Scientist: The target is an ASCH domain-containing protein from Rhodobacterales.

Target sequence: MAEIEDLQETYPGAGTFQFGDSAETSAALIDLVRNSNKRATCAPLRDFKDDPDSMPVVGRIDIVADWDGHPTFVVKTVRVDEVRFCDVTENMAKADGFKDLLAWRKSTKASISRGGNHDPAMPMLFEFFSLVEDLDGRQIEEKS

Starting minibinder sequence: SSREKMRVIIRLAKGPNEFQQKRIHYLFRELREELSADPGQADAAEALDALWNRVARYERIPDIEAFRPELEEVLAAIR

The predicted pose of the binder on its target:
């Protein structure tokens, strides 16, 4: 069991969160950040309806954990946009880790439809982040 | 208020998305600070600390729903 007991010292105030809603999707999203330069994430704006203070704030530094709870990345929020689903651009889709806009639309529509109705004009929140640190080498392979 | 923050955590506990998970973590931290600083909230502070050590350190925030009875216990203890 590897613990990073000093992450709160190095990154005071950081929150911890996980990508995805299953072990499989979490691992795939982590791979996109590491190997495909994913630097954005999005959600329907309605997800913030009951707690608008959950909206990301530019300048926040937070910790991504894998599905087992182990820290993987430190990320910093660099931009937050509200955009309609139909107005998402190819560059935004690629930043979210997708090959192209069509792939983003198909995958994101499917995800949205699991939680409610999809509408092309629905507002989406897009968060762009920078990778502050990849923690992969920290606790697993001390001398590799 | 402390009670309002705890109600937000409880509302978000069921299947929080990545943004809500961060919000829950920030609220836990804020609550720990304000409850521990108030002698009149000692019971709530103790209950929150026990929960924090199980939820926020190495455990997944998405599983916070499993701790719902303990979340409600903290809320009941806040004055």

Colleague: Every structure here, and every gain, loss or tie, is computed rather than measured.

Scientist: What does E18→K/F19→I/Q20→M do to the binder?

Colleague: The predicted effect is strongly negative. In the parent, on helix 2, E18 hydrogen-bonds to target T41, F19 sits against target A43, F48, P56 and L125, and Q20 only grazes the surface. Isoleucine may fill that hydrophobic patch poorly, but the mutant has no reliable placement, and no single substitution can be blamed.

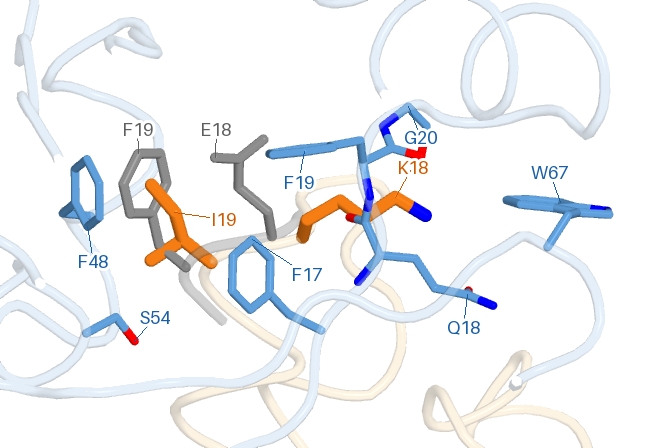
F19→I and E18→K overlaid on the parent's pose, with old side chains gray, new ones orange, and target residues including F17, F48 and S54 blue. Here and below, any dashes link polar atoms that lie close in one sampled model; a bond that most other predictions lack is treated as absent in the text.

Scientist: And H25→N, further along that helix?

Colleague: It is predicted to bind more weakly. Asparagine still touches target G15 but loses histidine's packing and backbone hydrogen bond with target T16. Binder R23 also loses its salt bridge to target D51, and binder R29 its bond to the target G13 backbone, so the cost may be partly indirect.

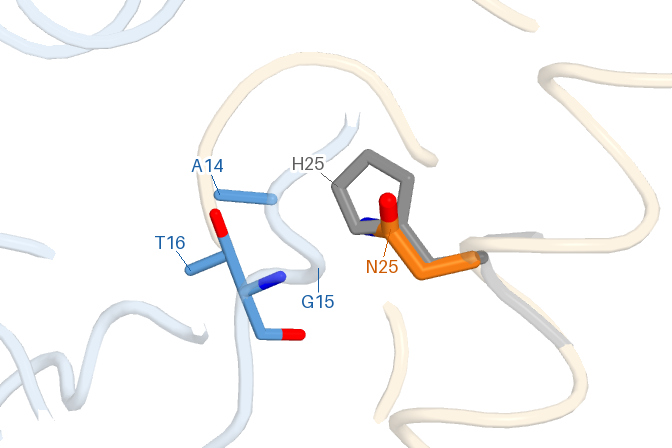
H25→N beside target A14, G15 and T16.

Scientist: What about R23→N?

Colleague: The score is essentially unchanged. Arginine on helix 2 forms salt bridges with target D51 and D53, whereas asparagine hydrogen-bonds to D51 and S54. Binder H25 also gains a bond to target T16. Neutral polar contacts seem able to replace the charged ones, though the parent stays.

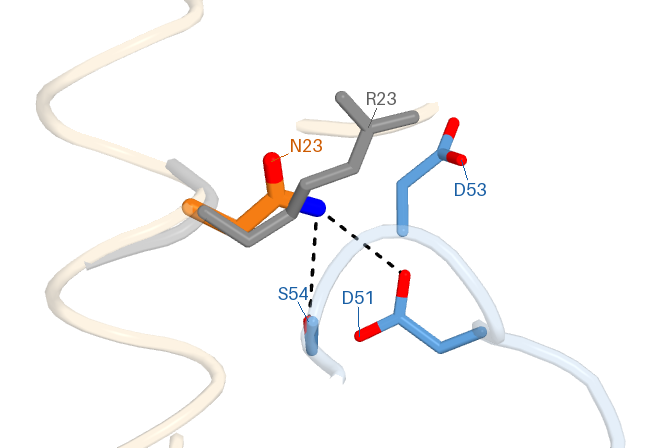
R23→N with target D51, D53 and S54.

Scientist: How does L12→P/R29→Q/R60→H fare?

Colleague: It is far inferior by the score, with no trustworthy pose. In the parent, L12 touches target D51, R29 bonds to the backbone of target G13 and A14, and the binder's loop residue R60 rests on target Q18 and W67. Proline could disrupt helix 1, but its effect is not isolated.

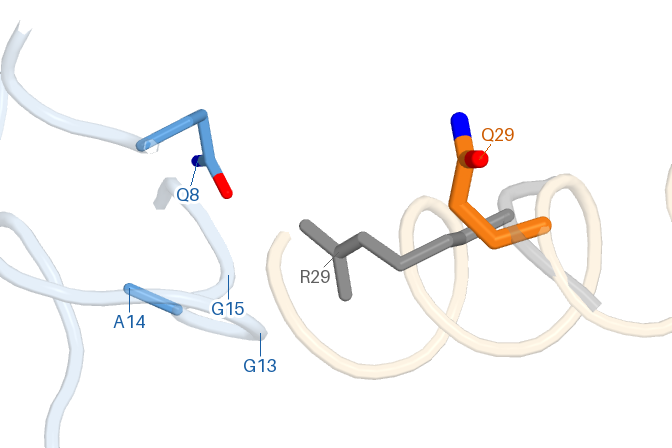
R29→Q overlaid on the parent's pose near target Q8, G13 and A14.

Scientist: What happens with R11→W/R23→K/H25→R?

Colleague: Predicted binding is much weaker. The substitutions replace R11 on helix 1, which bonds to the target D50 backbone, along with the helix 2 partners of target D51, D53 and T16. Lysine keeps the charge at position 23, but the mutant's position is too uncertain to tell which contacts survive.

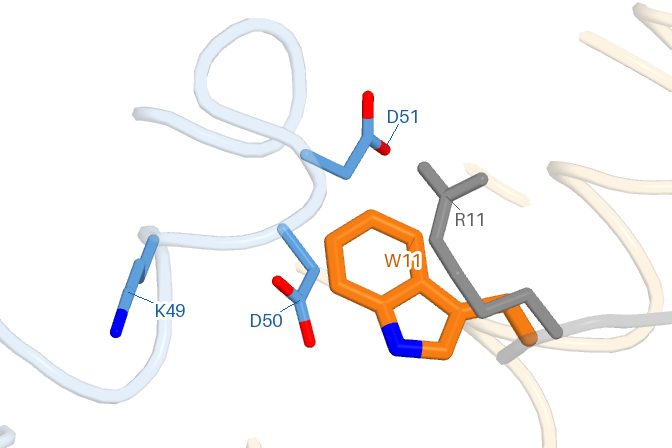
R11→W overlaid on the parent's pose near target K49, D50 and D51.

Scientist: And K22→W/H25→Q/Y26→H?

Colleague: The predicted effect is very negative, and no convincing complex emerges. Besides H25's contacts, the parent has a salt bridge from K22 to target E127 and hydrogen bonds from Y26 to target R60 and D62. Tryptophan removes the charge and histidine has less reach than tyrosine; either could contribute.

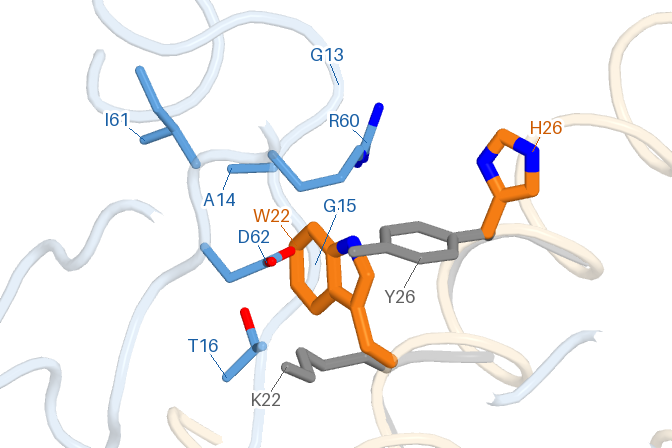
K22→W and Y26→H overlaid on the parent's pose near target G15, R60 and D62.

Scientist: What does H25→I do alone?

Colleague: It roughly ties with the parent, which is retained. Like asparagine, isoleucine keeps the contact with target G15 and loses the T16 backbone bond, so that bond appears dispensable. Isoleucine may do better than asparagine because it is more hydrophobic or better suited to a helix.

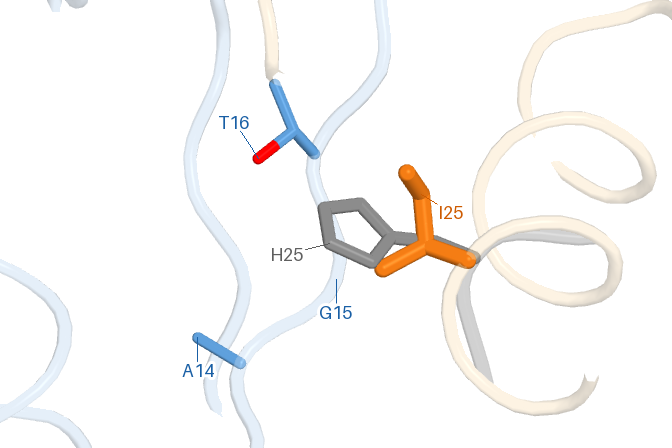
H25→I beside target A14, G15 and T16.

Scientist: How about F19→M/Q21→H/K22→Y?

Colleague: This mutant is expected to bind far more weakly. It gives up the aromatic ring at position 19, the glutamine that bonds to the target Q18 backbone, and the positive charge facing target E127. Without a dependable pose, the contacts cannot show which matters most.

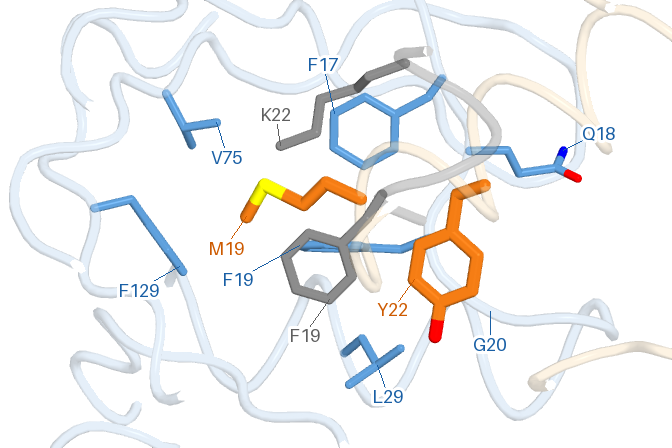
F19→M and K22→Y with target residues including F17, Q18 and F19.

Scientist: What about Y58→H, in the binder's loop?

Colleague: The predicted effect is neutral. Tyrosine has no consistent partner, while histidine hydrogen-bonds to target T16 and lies against A65, G69 and P71. The added contacts bring no clear benefit, and the substitution is not kept.

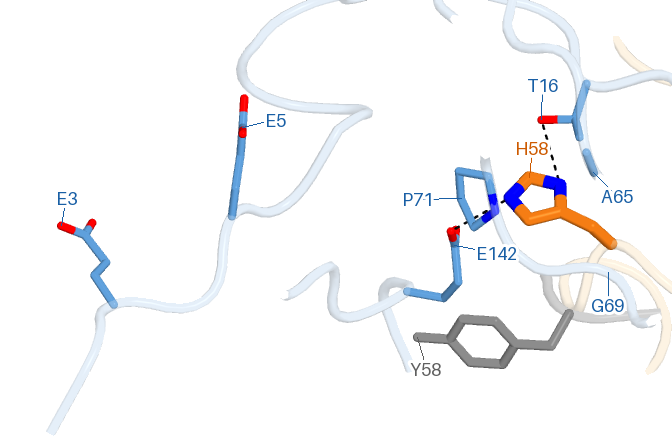
Y58→H with target T16, A65, G69 and P71.

Scientist: And E18→A/Y26→E/R29→V?

Colleague: By the score it is greatly inferior, and its placement is unresolved. The original side chains hydrogen-bond to target T41, to R60 and D62, and to the G13 and A14 backbone, respectively. Alanine and valine side chains cannot do this, and glutamate might be repelled by target D62.

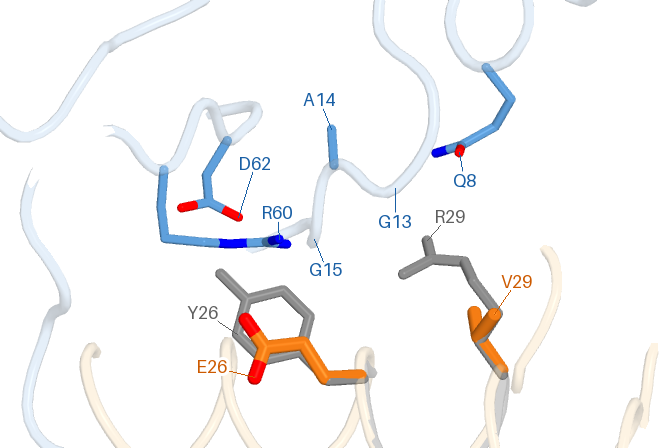
Y26→E and R29→V overlaid on the parent's pose near target G13, R60 and D62.

Scientist: What does Y58→M give?

Colleague: No appreciable change in predicted binding. Neither side chain holds a steady contact with the target, suggesting a tolerant loop position. Tyrosine stays.

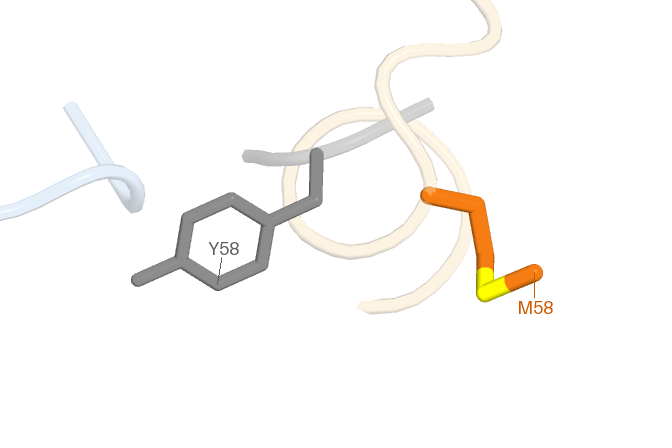
Y58→M, with the parent overlaid on the mutant's pose and no target residue close enough to draw.

Scientist: And K22→I by itself?

Colleague: Its predicted effect is sharply negative, leaving no credible pose. Lysine lies against target F17 and D62 and pairs with E127. Isoleucine is shorter, branched and uncharged, so this single substitution suggests that the acidic site needs a long, positive side chain.

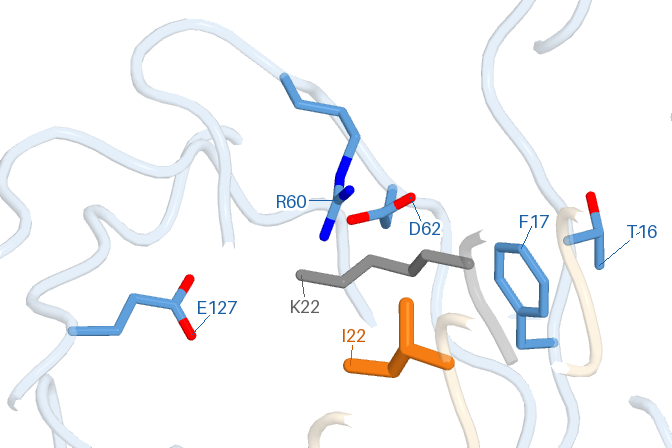
K22→I with target F17, D62 and E127.

Scientist: How does L12→Y/Q21→Y/R60→Y compare?

Colleague: It is inferior by the score. Binder Y12 still touches target D51, but Y21 loses the bond to the target Q18 backbone and only brushes F17. Binder Y60 keeps target Q18 while trading W67 for T16, A65 and G69. The whole binder shifts, gaining a salt bridge from K22 to target D62 but losing R11's bond to target D50, among other changes, so the cause is unclear.

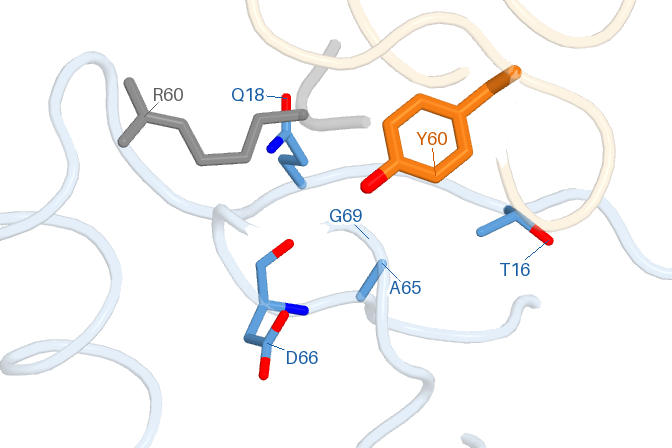
R60→Y near target T16, Q18, A65 and G69, with the parent overlaid on the mutant's pose.

Scientist: What about A56→V, on helix 3?

Colleague: The predicted effect is positive, and this mutant becomes the parent. Neither residue consistently touches the target, although binder H25 gains a hydrogen bond to target T16. Valine might adjust the binder's own packing, but the contacts do not establish that.

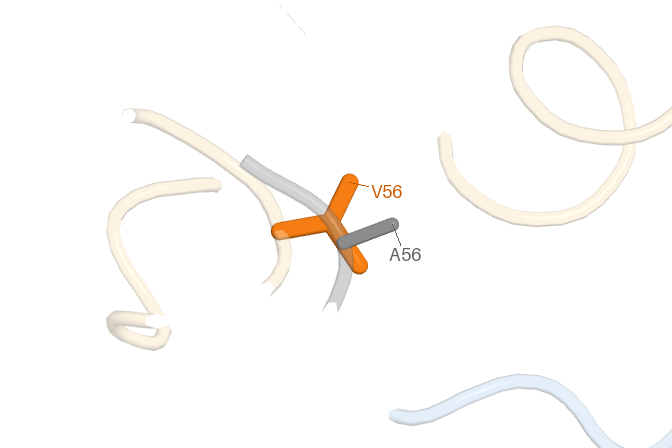
A56→V, with no target residue close enough to draw.

Scientist: And E59→H on that parent?

Colleague: It scores about level and is not adopted. In the binder's loop, glutamate hydrogen-bonds to target T16 and touches G69. Histidine loses the bond and rests against target I4 and G69, apparently an even exchange.

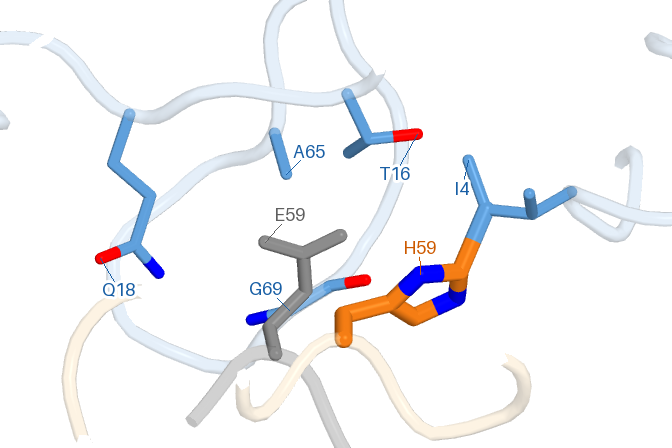
E59→H with target I4, T16 and G69.

Scientist: What does K22→R do?

Colleague: It is predicted to bind more tightly and is carried forward. Arginine preserves the packing on target F17 and D62 and forms salt bridges with both D62 and E127, where lysine pairs only with E127. Its broad guanidinium group probably spans the two acids better. Binder E18 also gains contact with target F19.

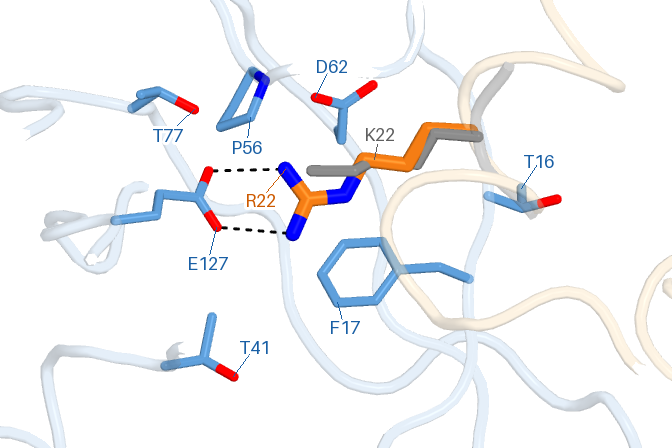
K22→R with target F17, D62 and E127.

Scientist: How about E18→W?

Colleague: That mutant is far inferior by the score, so the parent stands. Tryptophan touches target F17, F19 and T41 but loses glutamate's hydrogen bond to T41. Binder R29 and E59 also lose their bonds to target A14 and T16, respectively. A bulky ring seems a poor replacement for a compact polar group here.

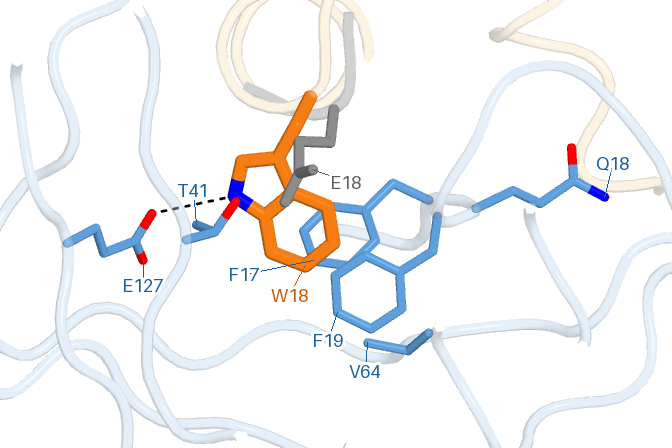
E18→W with target F17, F19 and T41.

Scientist: And E18→Q/F19→W/E59→H?

Colleague: It is superior by the score and becomes the parent. Binder Q18 keeps the bond to target T41 while removing a negative charge that, in the starting design, lies near target E127. W19 retains target A43, F48 and P56, trades packing on T41 and L125 for S54, and hydrogen-bonds to E127, which phenylalanine's ring cannot do. H59 now bonds to target T16 and touches F17, A65 and G69. E59→H alone is neutral on an earlier parent, but the gain here cannot be assigned to any one substitution.

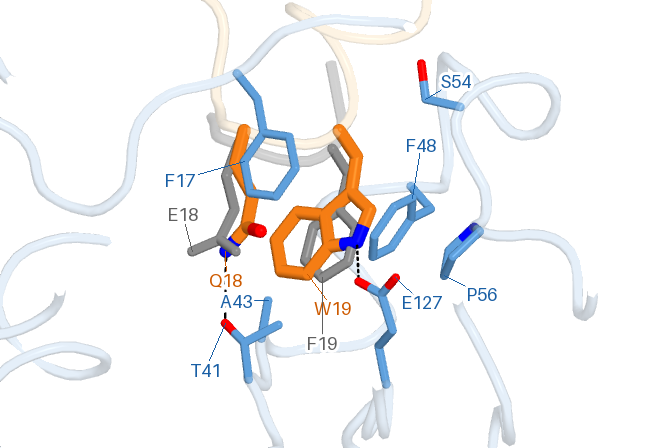
F19→W and E18→Q with target T41, F48, P56 and E127.

Scientist: Which design is best overall?

Colleague: The one carrying E18→Q/F19→W/K22→R/A56→V/E59→H. It is far superior to the start by the score, and its interface is predicted with confidence.

Final sequence: SSREKMRVIIRLAKGPNQWQQRRIHYLFRELREELSADPGQADAAEALDALWNRVVRYHRIPDIEAFRPELEEVLAAIR

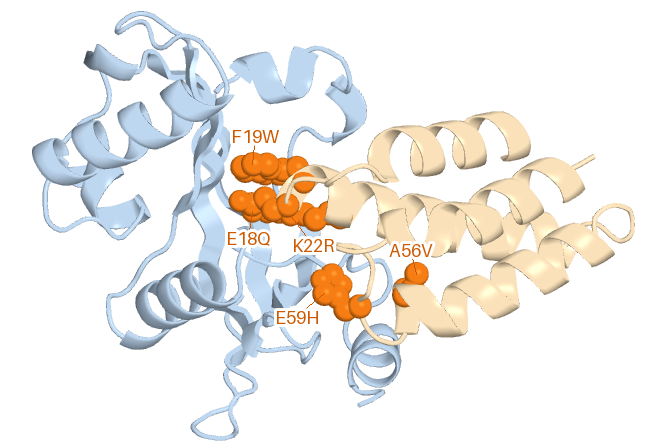
The final complex, with the target pale blue, the binder pale orange, and side chains that differ from the start as orange spheres.

Scientist: So what does this target want from a binder?

Colleague: The predictions favor an interface carried by helix 2. The clearest preference is a long, positive side chain at binder position 22, with arginine reaching target D62 and E127. They also favor a compact hydrogen-bonding partner for target T41 at position 18 and, on evidence from combined substitutions only, an aromatic residue at 19 against target A43, F48 and P56.

Binder Q21, Y26 and R29 supply hydrogen bonds that look worth preserving, though none is changed alone. Position 23 accepts arginine or asparagine, and 25 accepts histidine or isoleucine. Outside that helix, valine is favored at 56, while loop positions 58 and 59 tolerate the alternatives tried.

The predictions argue against isoleucine at 22, tryptophan at 18, asparagine at 25, and removing several polar contacts at once.